Changing a nanobody against a bacterial effector binding domain

The target is the effector binding domain protein of a transcriptional regulator from Eubacteriales.

Target sequence: MDYEIVTLPEKKAAGITARTNNHAPDMGSVIGGLWERFYARGIYASIPADRRGWVLGIYSNYESDENGDYDMTAACEVTDTAGIPEHLSLCTIPAGRYAKFVVKGDVQQALVQFWTELWSLDLKRAFRADFEEYHGIEGRDAEIHVYIGLKE

Starting nanobody, numbered sequentially along the chain: QVQLQESGGGLVQAGGSLRLSCATSTHVSSLFAVAWFRQAPGKEREFVAVLNNLFNFTDYANSVKNRFTISRDNAKNTVYLQMNSLKPEDTAVYYCAAKRLPRDNRDPDEYDNWGQGTQVTVSS

In silico complex, binder last:
């Protein structure tokens, strides 16, 4: 599985957060419900349009590694935190080194296959913050960039 | 570009059912979201239902909730709108649409690809 190592500046994002883990029987409904609320309850629309960057799925606040609890935040990257509704979660993605993967294809299968393969890679993961950045459709395939935080 | 083609419209009595189909030129599972909108004469195009593949949820306009169901058949590259308990106010041209970016699901301006529409007429 190919990746590029990149150095990113700090990013700010606003959205809503839920806590789950990869072994929970309800993980799918927790994450799906988070995204449903993000769109259907006006969370996305409440972020000022001139602040909006990419829509992100952010994995953070890891208890341990991929087997422990973590926070999932359904969010929009924001250029500035001014004017963001107070009830939204603000999330900081740390500056640092990331392994960048470009995932293309079936949106559900490609992401599941990506995460499954990632867990077998020998990456020096920091388990601070990892995120999915949704780039839409390129040609006939969905394109999702996944950034995995690396140790220094 | 993704091409979309609706079918299954027609004339039906109030209380009846129809199933609309939206055939896509690409795998449905590669589209972030597919939605149905409708437009009655003299009105603006309005949101009906969305199937969000990226985040695995469906959502409906209040006026159709519990009567309409959006679904997909990946093998056929088709999205469906099952319409039950139809009312005369459901009379409209129904459009399917797909969006490139995961922005607002209910705003027709966020959708980049549109079908030509199929007429649904519900007689009283």
């Amino acid at each position: 599985m190919d990746y590029e190592i990149v150095t990113l500046p700090e990013k700010k994002a606003a959205g809503i957060t839920a806590r789950t883990n990869n072994h929970a029987p309800d993980m799918g409904s927790v994450i799906g419900g988070l995204w449903e609320r993000f769109y259907a309850r006006g969370i996305y629309a409440s972020i000022p349009a001139d602040r909006r960057g990419w829509v992100l799925g952010i994995y953070s606040n890891y208890e341990s590694d991929e087997n422990g609890d973590y926070d999932m935040t359904a969010a929009c990257e924001v250029t500035d935190t001014a004017g963001i509704p107070e009830h939204l979660s603000l999330c900081t993605i740390p500056a640092g080194r990331y392994a960048k993967f470009v995932v293309k294809g079936d949106v559900q299968q490609a992401l599941v296959q990506f995460w499954t393969e990632l867990w077998s890679l020998d990456l020096k993961r920091a388990f601070r913050a990892d995120f999915e950045e949704y780039h839409g459709i390129e040609g006939r395939d969905a394109e999702i960039h996944v950034y995995i935080g690396l140790k220094e | 570009q993704v091409q979309l083609q609706e079918s299954g419209g027609g004339l039906v009595q109030a209380g009846g059912s129809l199933r609309l189909s939206c055939a896509t030129s690409t795998h449905v599972s590669s589209l972030f979201a597919v939605a149905w909108f409708r437009q009655a004469p003299g009105k603006e195009r309005e949101f009906v239902a969305v199937l969000n593949n990226l985040f695995n949820f469906t959502d409906y306009a209040n006026s159709v909730k519990n009567r309409f169901t959006i679904s997909r058949d990946n093998a056929k590259n088709t999205v469906y709108l099952q319409m039950n308990s139809l009312k005369p106010e459901d009379t409209a041209v129904y459009y399917c649409a797909a969006k490139r970016l995961p922005r607002d699901n209910r705003d027709p301006d966020e959708y980049d690809n549109w079908g030509q529409g199929t007429q649904v007429t519900v007689s009283s």

All structures and binding outcomes here came from computed models of the complex, and none were measured.

L54->M + F57->Y + R100->K, compared with the starting nanobody, was predicted to reduce affinity. In CDR2, methionine kept leucine's contacts with the target's V107 and Y134 and also reached I144, while tyrosine held the target's E36 and Y39 but lost W35. In CDR3, lysine kept the backbone pairing with the target's I137 but dropped an additional hydrogen bond to it. The binder's F32 also left the target's V107 and Y134. Weaker aromatic packing may have mattered, but no single change could be blamed.

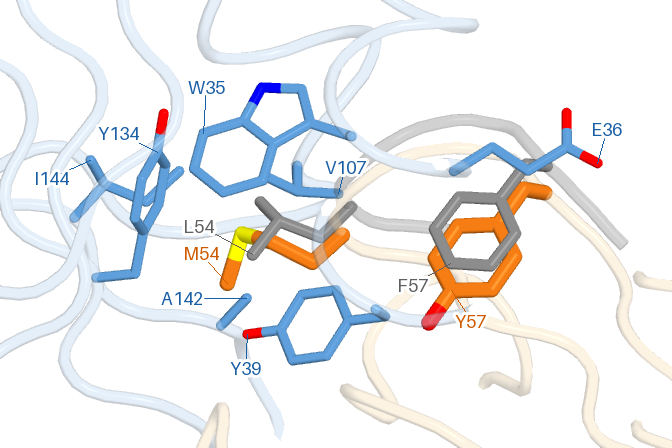
L54->M + F57->Y near the target's W35, Y39, V107 and Y134, with old side chains gray, new ones orange and target residues blue. The close-ups each come from a single predicted structure, whose polar contacts are dashed; a bond that most other predictions lack is treated as absent in the text.

S29->L + L31->F + R103->L rendered the binder more potent in the prediction, and this became the best design so far. In CDR1, S29 had hydrogen-bonded to the target's D106 and V107, whereas leucine only grazed I137 and R140. F31 touched the target's I137 more lightly than leucine had, and L103 in CDR3 had less contact with the target's Y44 than arginine. The gain may instead have come from the loop resettling, since the binder's H27 now lay against the target's R140 and its F32 moved to the target's Y39.

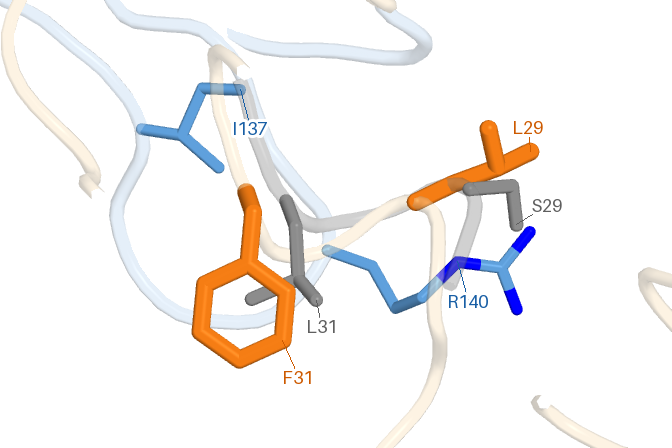
S29->L + L31->F near the target's I137 and R140, with the old binder laid onto the new pose.

Modelled binding for L101->Y seemed weaker than for the best design so far. This CDR3 leucine had only brushed the target's H135 and G136, and the larger ring rested against both. However, CDR1 shifted, undoing the new contacts of the binder's H27 and F32 while making others. Extra bulk here may have disturbed the neighboring loop.

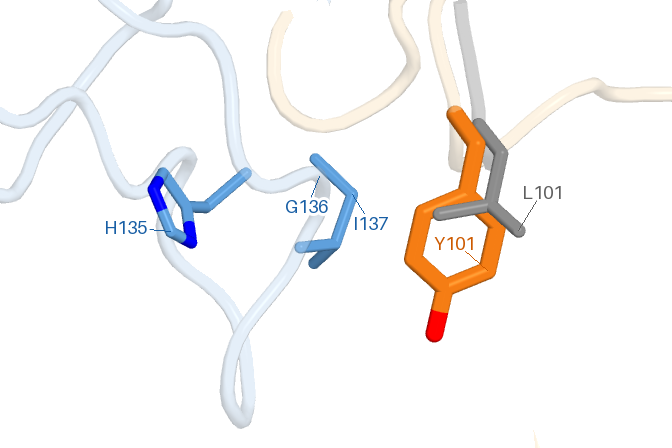
L101->Y beside the target's H135, G136 and I137.

L29->E + F32->I + D104->F seemed very unfavorable to predicted binding. No reliable complex emerged, leaving only the old contacts to reason from. The changes put a charge near the target's I137 and R140, removed the CDR1 ring lying on its Y39, and replaced the CDR3 aspartate against its Y44 with a bulky hydrophobe. Any of these could have been responsible.

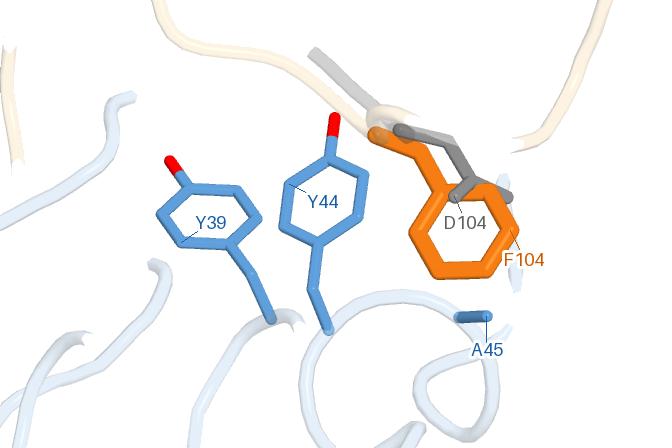
D104->F near the target's Y39, Y44 and A45, with the variant laid onto the earlier pose.

With F31->G, what the model showed was far looser binding, with no dependable placement of the nanobody. The phenylalanine had hardly touched the target's I137, so lost contact was a poor explanation. More likely a large side chain supported the shape of CDR1, which flexible glycine could not do.

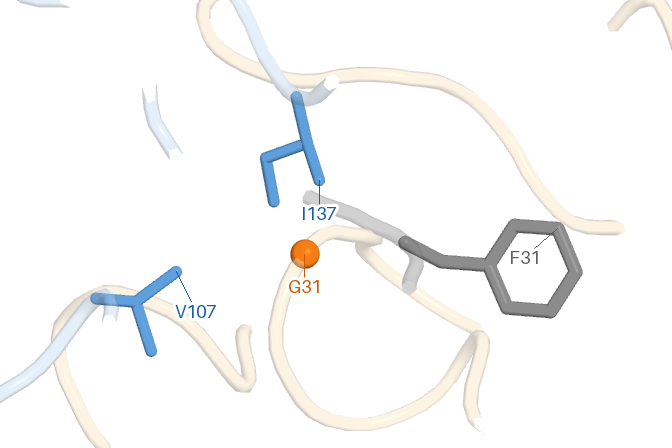
F31->G near the target's V107 and I137, with the variant laid onto the earlier pose.

S30->N was predicted to lower affinity relative to the best design so far. The CDR1 serine had sat lightly by the target's I137, G139 and R140, and asparagine leaned on R140. That contact did not explain the loss, though a smaller residue may fit more easily beside this target loop.

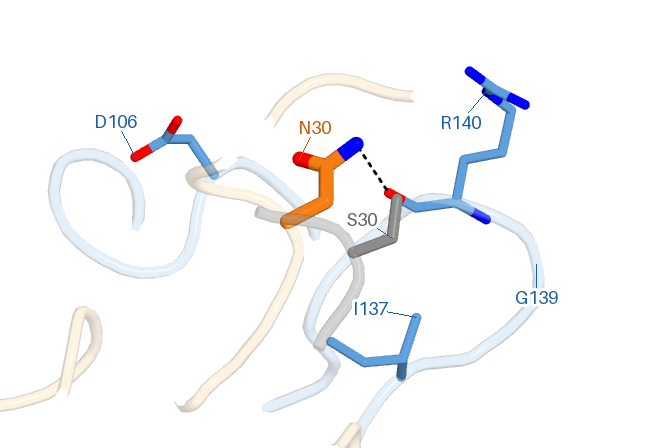
S30->N among the target's D106, I137, G139 and R140.

N53->S + F55->A made the binder far less potent in the model, and its position became uncertain. In CDR2, N53 had only skimmed the target's V107 and Q108, but F55 had nestled against W35, Y39 and Y134. Alanine could not fill that aromatic pocket, making it the likelier cause.

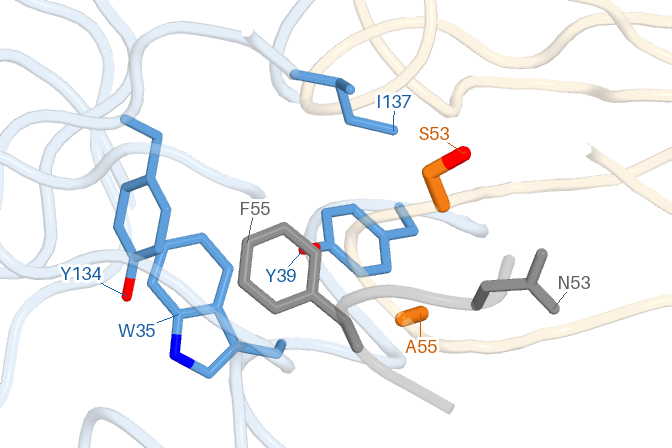
N53->S + F55->A with the target's W35, Y39, Y134 and I137.

Computed binding strength for F57->H was far below that of the best design so far, and no trustworthy pose was found. The phenylalanine had covered E36 and Y39 on a target helix. Histidine is smaller and more polar, so this spot probably needed a hydrophobic ring face.

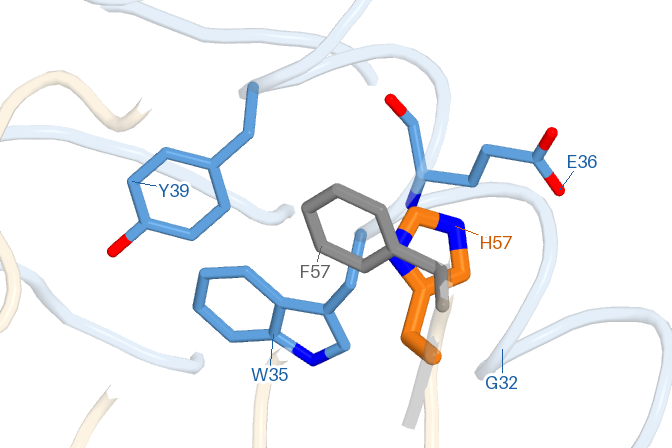
F57->H near the target's G32, W35, E36 and Y39.

F32->Y + L103->D + D104->L appeared highly unfavorable to modelled binding, again without a settled complex. The changes added a hydroxyl to the ring on the target's Y39, put a charge near its Y39 and Y44, and removed the aspartate against Y44. Their effects could not be separated.

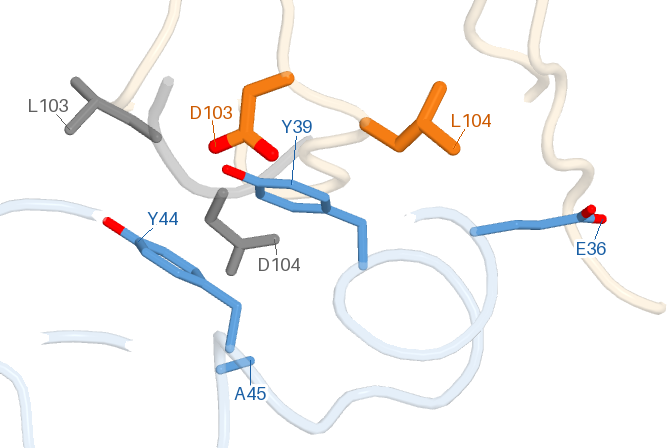
L103->D + D104->L near the target's Y39, Y44 and A45, with the variant laid onto the earlier pose.

Introducing F55->L gave much looser predicted binding and no reliable pose. Leucine kept the hydrophobic character, yet on its own this change was enough to lose the fit. The pocket formed by the target's W35, Y39 and Y134 apparently needed a broad, flat ring.

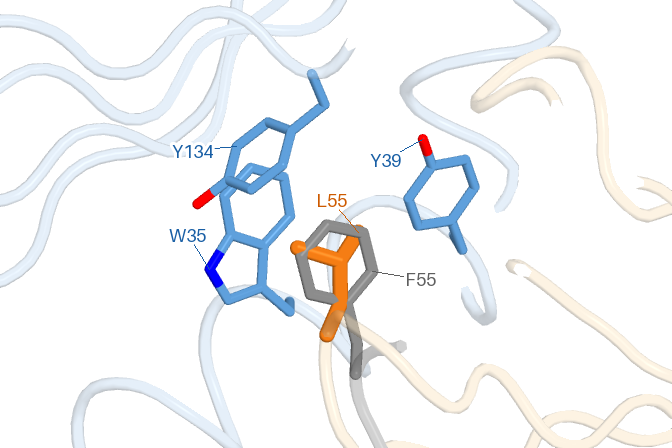
F55->L beside the target's W35, Y39 and Y134.

F55->A + R100->H + L101->Q was predicted to cut affinity sharply, and the nanobody could not be placed with confidence. R100 had paired with the backbone of the target's I137, and L101 had lightly touched its H135 and G136. Removing the F55 ring could have sufficed, so this said little about the CDR3 changes.

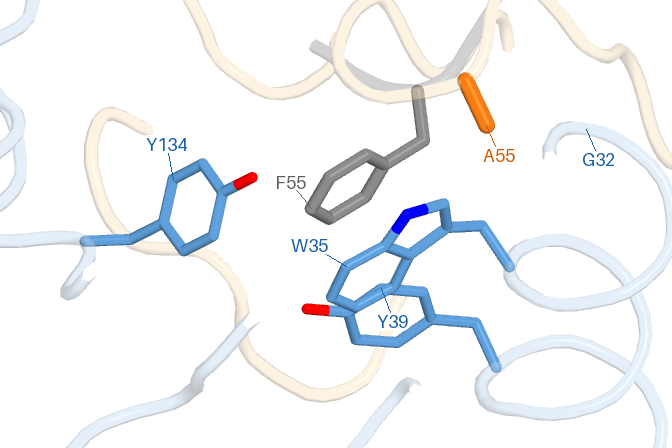
F55->A near the target's G32, W35, Y39 and Y134.

N105->T rendered the binder more potent in the calculation and was carried forward in the best design so far. Both asparagine and threonine lay against the target's Y39, so the contacts did not explain the gain. Threonine's methyl group may have suited the ring, or its branching may have steadied CDR3.

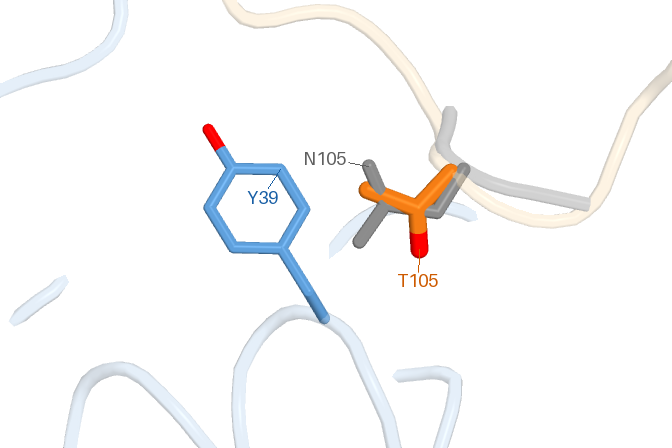
N105->T beside the target's Y39.

Predicted binding for K99->T + R100->N + P108->R seemed level with the best design so far, and the changes were not kept. CDR3 positions 99 and 108 made no lasting target contact before or after. N100 retained the backbone pairing with the target's I137 and added a hydrogen bond to it, while the binder's T105 left the target's Y39. Backbone pairing need not depend on the side chain, which may be why arginine was replaceable here.

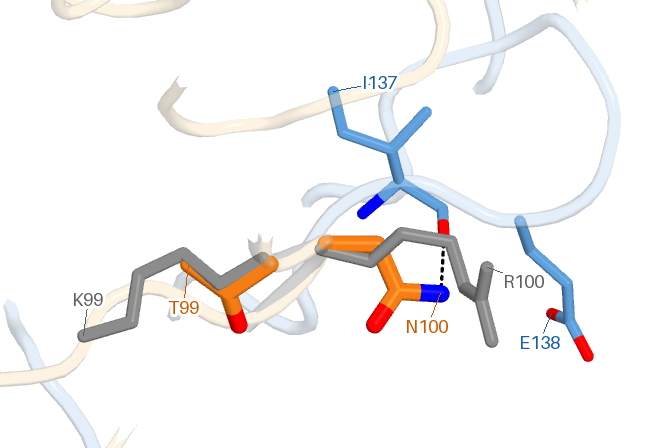
K99->T + R100->N near the target's I137 and E138.

V28->I + A33->S + R100->N seemed unfavorable to computed binding. Neither CDR1 position held a steady target contact, old or new. This time N100 lost the backbone pairing and only grazed the target's G136 and I137, although the binder's F57 regained the target's W35. Since N100 had paired in the previous design, the accompanying changes may have altered how the loops sat.

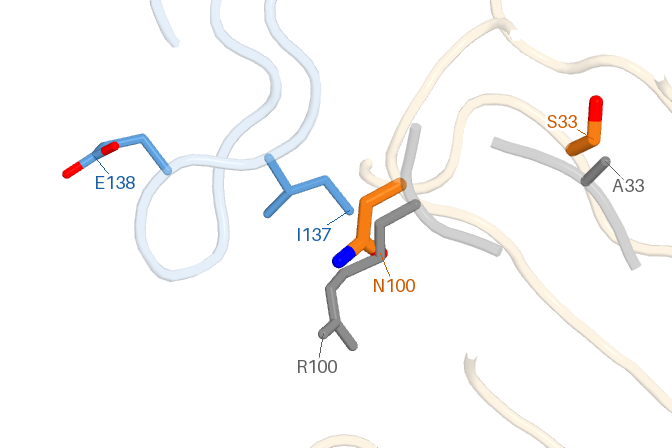
A33->S + R100->N near the target's I137 and E138.

With D59->S + D104->K, the prediction was far looser binding and no dependable complex. D59 in CDR2 had rested on the target's A40, and D104 on its Y44. Together the changes made the binder more positive, perhaps unwelcome near the target's R52. Every design replacing D104 fared very poorly, but none changed it alone.

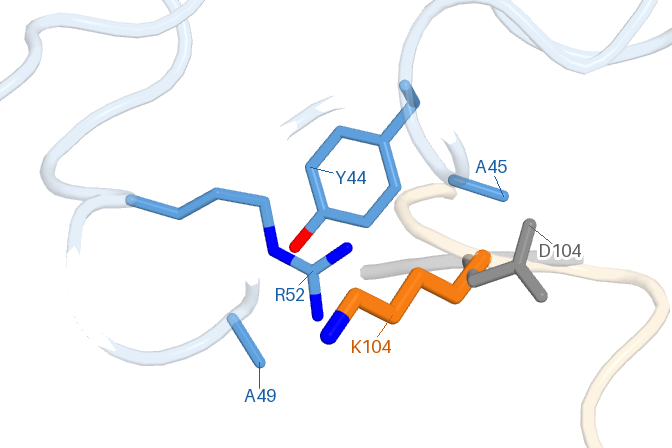
D104->K near the target's Y44, A45, A49 and R52, with the variant laid onto the earlier pose.

L54->V was predicted to preserve affinity, and leucine stayed. Valine reached the same target residues, V107 and Y134, suggesting that this hydrophobic patch tolerated a shorter side chain.

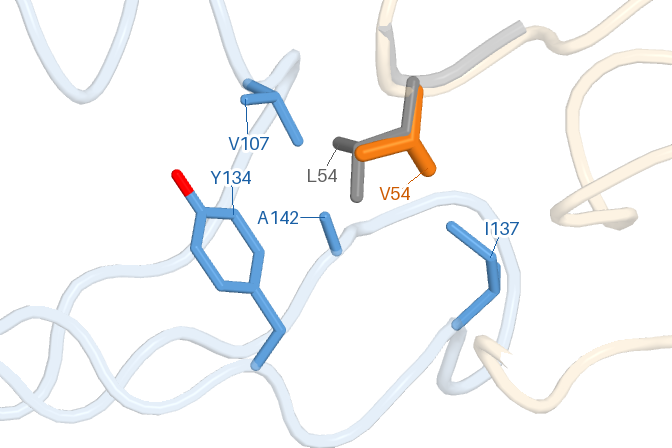
L54->V among the target's V107, Y134, I137 and A142.

K99->T + E110->D made the binder more potent in the model, and both CDR3 changes were kept. Position 99 stayed out of steady contact, and the shorter aspartate gave up glutamate's salt bridge with the target's R52. The binder's T105 left the target's Y39, but its R100 gained a hydrogen bond to the backbone of the target's G139. A repositioned CDR3 may explain the gain, though neither change was tested alone.

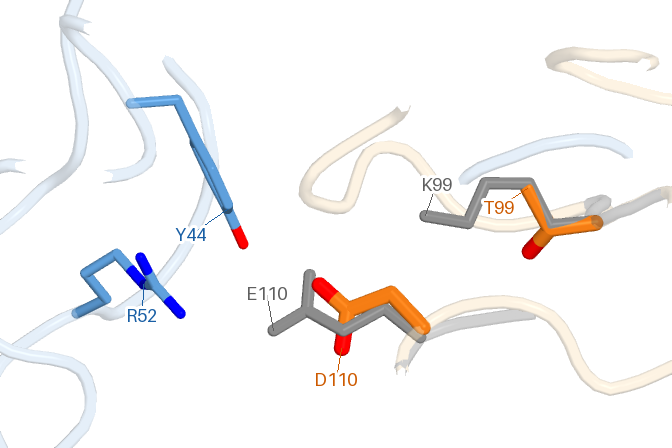
K99->T + E110->D near the target's Y44 and R52.

That design was the best overall, carrying S29->L + L31->F + K99->T + R103->L + N105->T + E110->D. It was predicted to bind far better than the start, with a confidently modelled interface.

Final sequence: QVQLQESGGGLVQAGGSLRLSCATSTHVLSFFAVAWFRQAPGKEREFVAVLNNLFNFTDYANSVKNRFTISRDNAKNTVYLQMNSLKPEDTAVYYCAATRLPLDTRDPDDYDNWGQGTQVTVSS

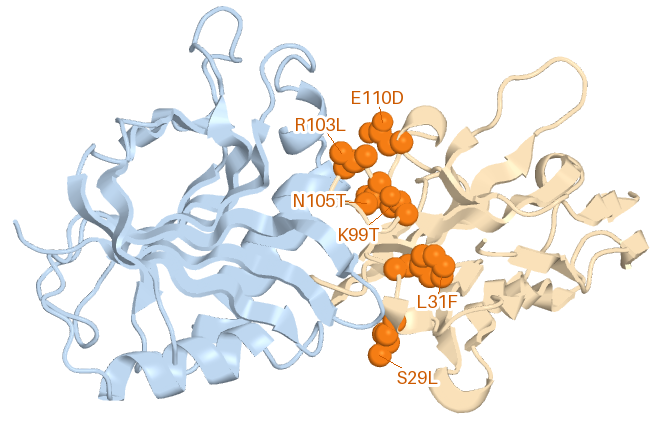
The final complex, with the target pale blue, the binder pale orange and side chains that differ from the start as orange spheres.

For this target, the predictions favor a binder that covers the aromatic patch of W35, Y39 and Y134. On the binder, that means phenylalanine at 55 and 57, supported by F32 against the target's Y39 and leucine or valine at 54 against its V107 and Y134. CDR3 should keep the backbone pairing from position 100 to the target's I137, along with P102, which stayed unchanged, hydrogen-bonding through its backbone to the target's Y39 and touching V55 and Y134.

The models also favor a large hydrophobic residue at binder position 31, serine at 30, threonine at 105 and, less certainly, the aspartates at 59 and 104. They argue against shrinking F55, histidine at 57, glycine at 31 and extra bulk at 30 or 101. An added contact was no guarantee of better predicted binding, so check what each change does to the neighboring loops.